Nanobody recognition of the strand surface of Gar1

A phenylalanine on a beta strand lay at the heart of the chosen site, with an aspartate two positions before it and a glycine and a proline in the loop just after. The target was the H/ACA RNA-protein complex protein Gar1 from the DPANN group, and the binder was a nanobody. Structures and shifts in binding alike were computed by a model, and none was measured.

Target sequence: MKKLGVVKSINEGKLVLKTEKLVKIGAKIYDEEGAFVGTVIDYFGPTMGPYLLISPKKAPEPFYGKDLYG

Starting nanobody: QVQLVESGGGLVQPGGSLRLSCAASGFTLSSYNMGWFRQDPGKEREFVAALHRIIDFTAYADSVKGRFTISRDNAKNTLYLQMNNPKPEDTAVYYCARRSESGRGDGVENYDYWGQGTQVTVSS

Predicted starting complex, target first:
Amino acid sequence: MKKLGVVKSINEGKLVLKTEKLVKIGAKIYDEEGAFVGTVIDYFGPTMGPYLLISPKKAPEPFYGKDLYG
Amino acid sequence: QVQLVESGGGLVQPGGSLRLSCAASGFTLSSYNMGWFRQDPGKEREFVAALHRIIDFTAYADSVKGRFTISRDNAKNTLYLQMNNPKPEDTAVYYCARRSESGRGDGVENYDYWGQGTQVTVSS
């Protein structure tokens, strides 16, 4: 699994991840221990350094500032 | 009829400020992802800022981050771009745009409705 970036914000229960790599909509996202976190539901922002919007399957708050993996 | 009409462009001095407006009609602005783009003659349109409808999150091009602010007024069905501390390189035609419902990402190809543009000129 490759590091995608860090959770910059939690908005409306979604994780906003700043990344330099796009992954497919629906891609599974994992924490540093390899546990499933959720799925990518959108991209937005600039083409260089976009944000991934992730719909988490568990409480989002502990992920603030954490690295996520795809 | 979906329509976007930009206003507020003009001449501004470096270090000043200018607010662009985009009046939307034919749809509820808060139901869509909205963006600002800009274009120099002979170049491709460049992403400036976007407002994500679901998470109410704003994203900016690195070149304007900390100086420009995208916002909306739902009661007026109007999108704004507040341009603080503009630089000569911010001179461009600025476009308001609506992202398509099926679009993902803020590339130009994902925006299906565009305003006519408003010229911003930053003197040196």

Numbering runs sequentially along each chain, not by an antibody scheme. That phenylalanine, the target's F44, was surrounded by H52, I55, F57 and A59 of the binder's CDR2 and D106 of its CDR3. Binder R99 paired with target D42, and framework F47 rested on target G45 and P46. Each candidate was made by changing the incumbent, the best design so far, and was compared with it.

The first candidate combined R99W and R104L in CDR3 and was a poorer predicted binder. R99 had formed a salt bridge with target D42 and a hydrogen bond to the backbone of Y43, while R104 had lain against target I25 and D42. No reliable pose emerged. Removing both positive charges beside an aspartate was a plausible cause, although the changes could not be separated.

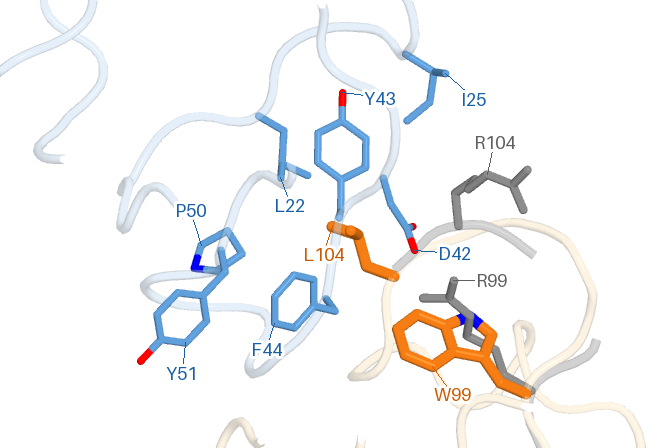
R99W and R104L overlaid on the earlier pose near target I25, D42 and Y43, with old side chains gray, new ones orange and target residues blue. These views use one predicted model apiece and draw its polar contacts as dashes; a bond that most other predictions lack is treated as absent in the text.

With I55N and R104L, predicted binding was greatly reduced. I55 had nestled among target N11, K14, F44 and L53, its backbone hydrogen-bonded to N11. The model could not place this candidate confidently. A polar asparagine probably suited that largely nonpolar contact poorly, but R104 had also been lost.

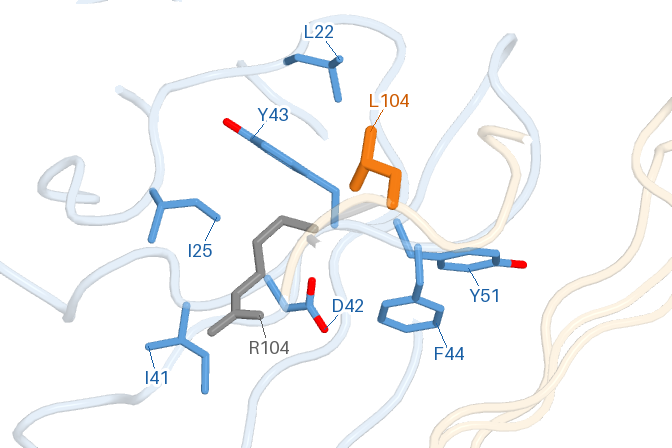
R104L overlaid on the earlier pose near target I25, I41 and D42.

F57L together with D106V was predicted to be tolerated, with no clear gain, so the incumbent stayed. F57 had covered target S9, V16, F44 and Y51; leucine reached N11, V16 and F44. Valine gave up the hydrogen bond from D106 to the backbone of target G45 and lay against Y43, F44 and P50. Binder I55 lost several contacts, while A50 and H52 gained packing, so gains may have offset losses.

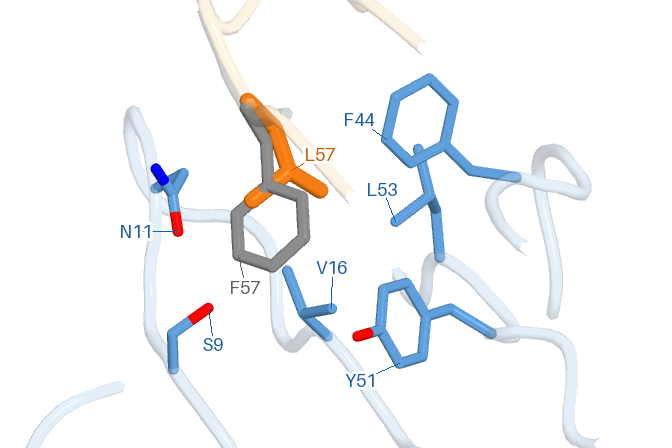
F57L beside target V16, F44 and Y51.

The pairing of I54H and R99K was predicted to be severely damaging. I54, in CDR2, had only grazed target E12, whereas R99 had engaged D42 and Y43. With no trustworthy pose to inspect, suspicion fell on the more connected position, 99.

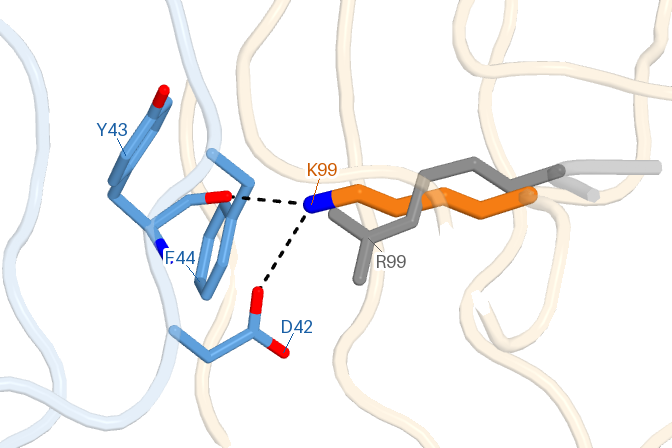
R99K beside target D42, Y43 and F44.

I54L and G103A were predicted to improve binding, and this candidate became the incumbent. Leucine brushed target E12 as isoleucine had, and position 103 in CDR3 made no lasting contact before or after. The backbone of binder G105 gained a hydrogen bond to target D42. Alanine may have restrained the loop, as it allows fewer conformations than glycine, but neither change was tested alone.

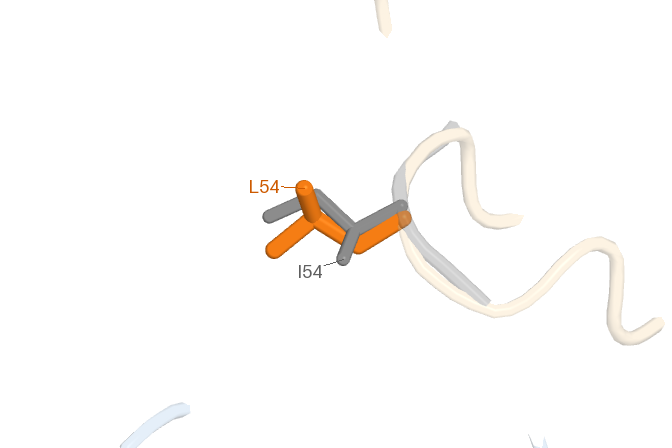
I54L, with no target residue close enough to be drawn.

R99K by itself was predicted to destabilize the complex greatly. Arginine had held the salt bridge to target D42, and the lysine version yielded no dependable pose. Positive charge was evidently not enough. The longer reach of arginine and its flat guanidinium group, which can engage both carboxylate oxygens, probably mattered.

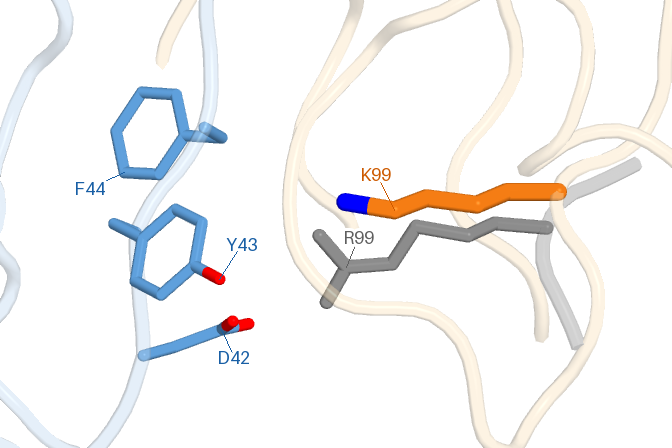
R99K near target D42 and Y43.

A candidate carrying D56N and G105R was predicted to impair binding. Position 56 in CDR2 merely skimmed target N11 in either form. The backbone of G105 had bonded to target D42 and Y43; arginine kept a bond to Y43 and leaned on L22 and Y43, but lost the bond to D42. Its neighbor R104 lost its packing on target D42 and a hydrogen bond to the backbone of I41, suggesting a displaced loop.

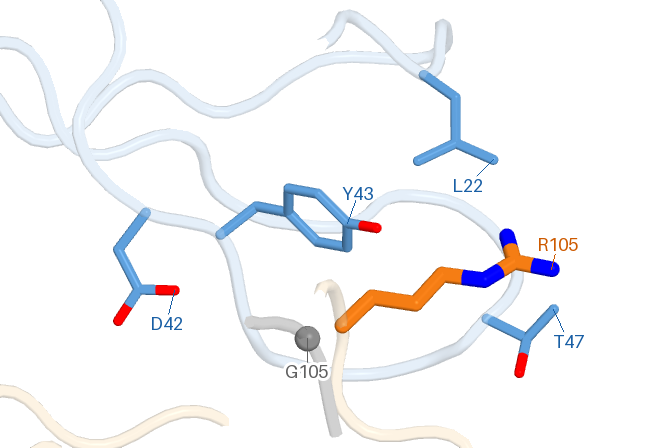
G105R among target L22, D42 and Y43.

G105L alone also reduced predicted binding. Leucine settled against target L22 and Y43, but the backbone hydrogen bonds made by glycine disappeared, and binder R104 let go of target I25, I41 and D42. Both replacements suggested that glycine allowed a close approach to the target strand, worth more than the added packing of a large side chain.

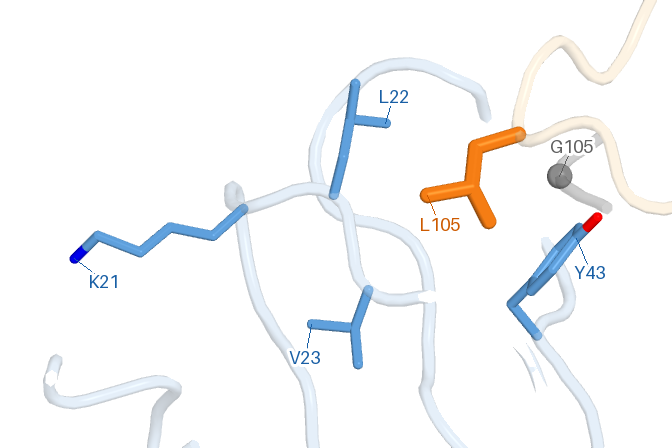
G105L near target L22 and Y43, with the old binder laid onto the new pose.

F57L, now without a partner change, gave a poorer predicted binder. Leucine kept target V16 and F44 but no longer reached Y51. Binder I55 and G105 lost their backbone bonds to target N11 and D42, respectively, although R104 gained a salt bridge to D42. The broad ring seemed to span this patch better. The earlier tolerance of leucine may have depended on D106V or on the different incumbent.

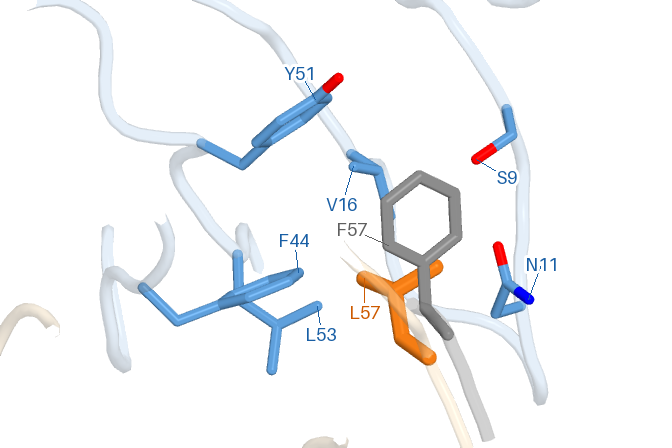
F57L near target S9, V16, F44 and Y51.

Predicted binding fell sharply with I55L and R99K. The changes affected both the packing of I55 against target F44 and L53 and the salt bridge to D42, and the pose became uncertain. Since R99K alone had been as harmful, little could be learned about leucine at 55.

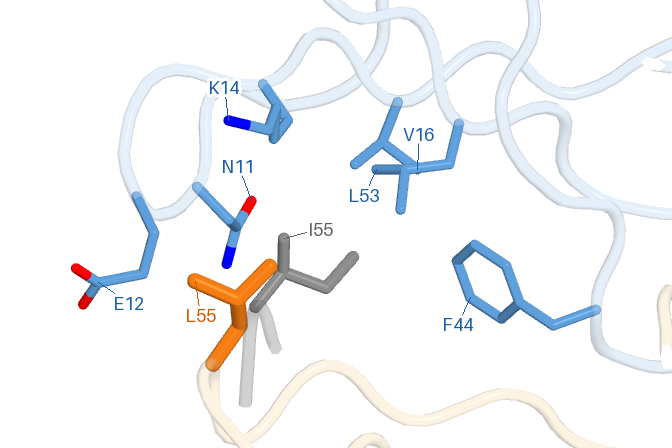
I55L overlaid on the earlier pose among target N11, K14, F44 and L53.

The single change D106S was predicted to be damaging. Aspartate had touched target F44 and G45 and hydrogen-bonded to the G45 backbone. Serine kept F44 but bonded to the backbone of P46 instead, while binder R104 and G105 lost their contacts with target D42. Aspartate may therefore have helped position the preceding stretch of CDR3.

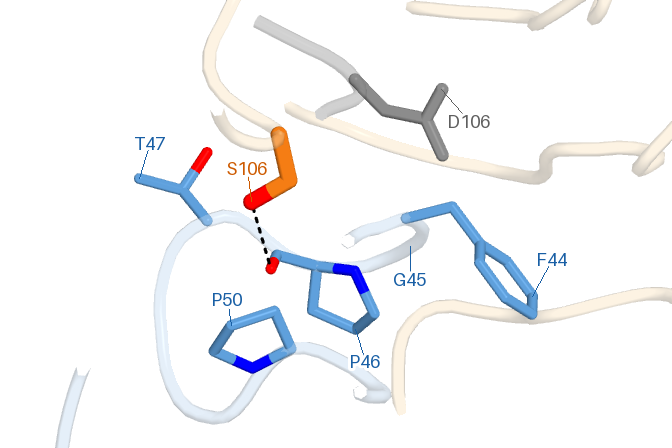
D106S beside target F44, G45 and P46.

L54N with D106Q made a much poorer predicted binder. L54 had scarcely met target E12, whereas D106 had fitted against F44 and G45. No convincing pose was found. The longer, neutral glutamine may have fitted that spot badly, but a contribution from position 54 could not be excluded.

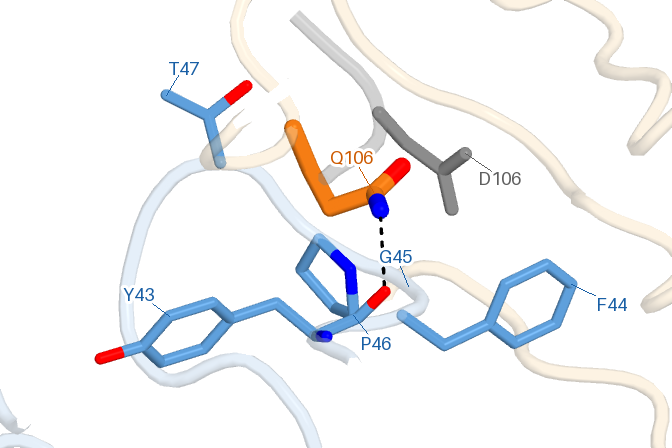
D106Q near target F44, G45 and P46.

L54I and F57I were predicted to impair binding severely. The first restored the starting residue near target E12, and the second removed the ring that had covered target V16, F44 and Y51. The model gave no secure placement. A short, beta-branched isoleucine was probably a poor substitute for that ring.

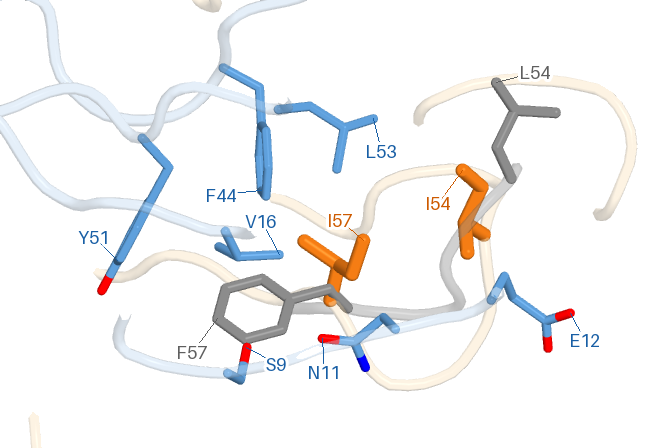
F57I and L54I with target E12, V16, F44 and Y51.

When L54I was combined with T58S, predicted binding was essentially unchanged, and the incumbent was kept. Position 54 still grazed target E12, and 58 had no persistent contact either way. Only the bond from binder G105 to target D42 was lost. This tolerance pointed to F57I as the likelier cause of the preceding loss.

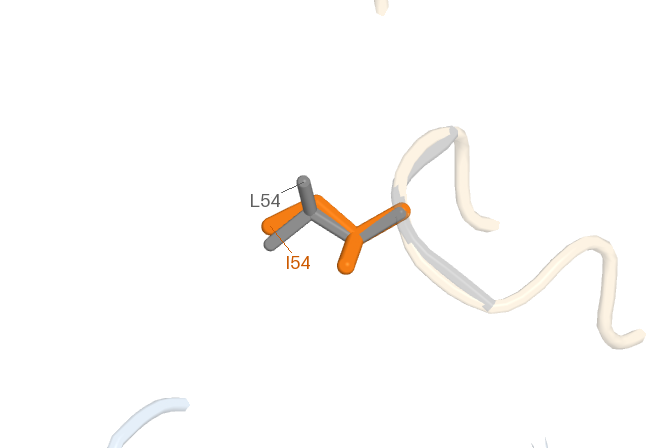
L54I, with no target residue near enough to appear.

R53W, in CDR2, was predicted to be advantageous and was carried into a new incumbent. Neither arginine nor tryptophan made steady contact with the target, so the contacts did not explain the gain. The bond from binder G105 to target D42 vanished here too, suggesting that it was dispensable.

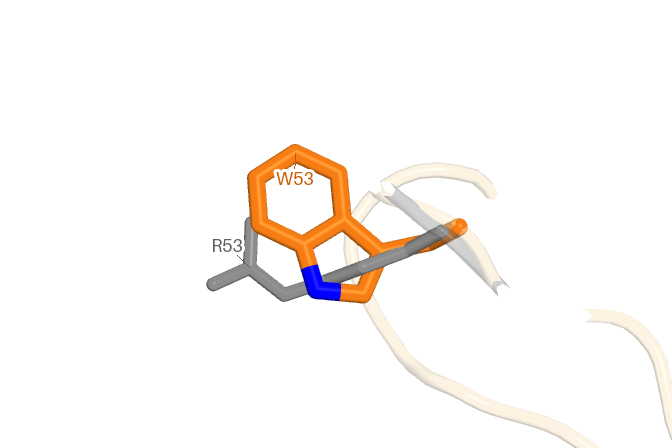
R53W, with no target residue within drawing distance.

H52N and F57Y together were predicted to destabilize the complex strongly. Asparagine preserved the hydrogen bond from position 52 to target D42 but lost the packing of histidine on F44. Tyrosine retained the contacts of phenylalanine with target S9, V16, F44 and Y51. The missing histidine ring was the visible difference, though the added hydroxyl might also have carried a cost.

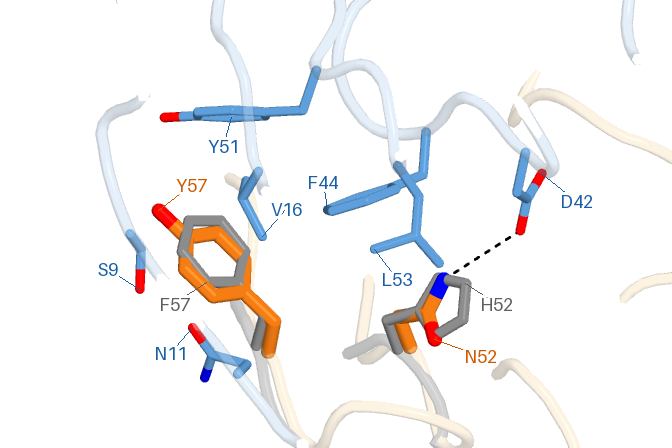
H52N and F57Y among target V16, D42, F44 and Y51.

E101P with N110S gave a better predicted binder, which replaced the incumbent. Neither CDR3 position held a lasting target contact before or after, but binder R104 gained packing on target Y43. Proline may have stiffened the loop, and losing a glutamate may have eased the approach to target D42, yet the credit could not be divided between the changes.

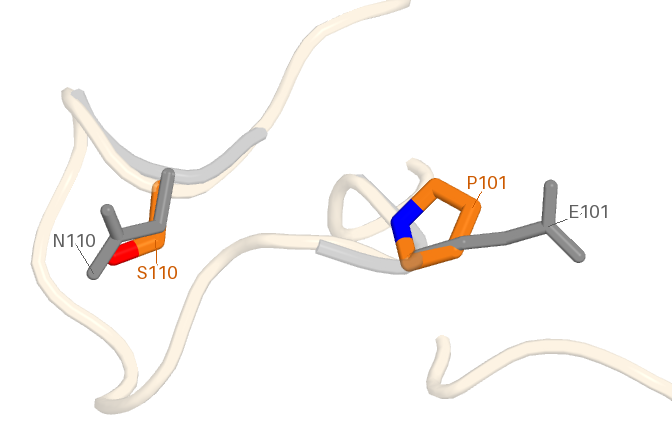
E101P and N110S, with no target residue close enough to be shown.

That candidate was the best overall. It carried R53W, I54L, E101P, G103A and N110S, had a confidently modelled interface, and was a far better predicted binder than the start.

Final nanobody: QVQLVESGGGLVQPGGSLRLSCAASGFTLSSYNMGWFRQDPGKEREFVAALHWLIDFTAYADSVKGRFTISRDNAKNTLYLQMNNPKPEDTAVYYCARRSPSARGDGVESYDYWGQGTQVTVSS

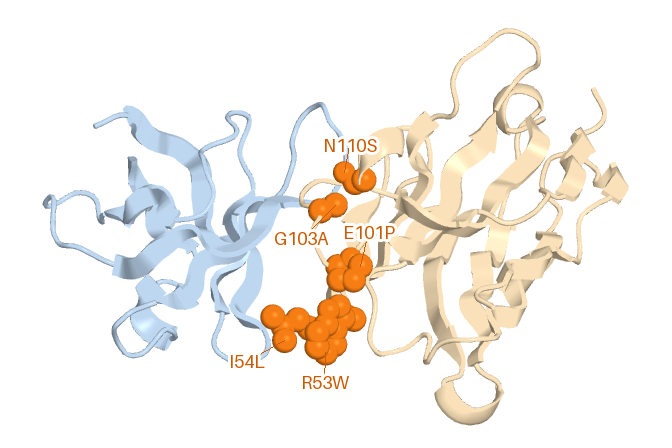
The whole final complex, with the target pale blue, the binder pale orange and side chains differing from the start as orange spheres.

The predictions favored a binder that enclosed target F44 and met target D42 with arginine. The clearest preferences, each supported by a single change, were arginine at binder position 99, phenylalanine at 57 over target V16, F44 and Y51, glycine at 105 against the Y43 backbone, and aspartate at 106 beside G45, although valine there was tolerated alongside F57L. Histidine at 52, isoleucine at 55 and arginine at 104 also carried the interface, but were changed only in pairs. Binder F47 and A59 supplied nonpolar packing and went untested, as did K65, which ended close to the like-charged target K18.

The predictions argued against lysine at 99, bulk at 105, serine at 106 and, in general, loss of the ring at 57. Every predicted gain came from loop positions with little or no target contact, so the favored course was to preserve the contacting side chains and vary the residues around them.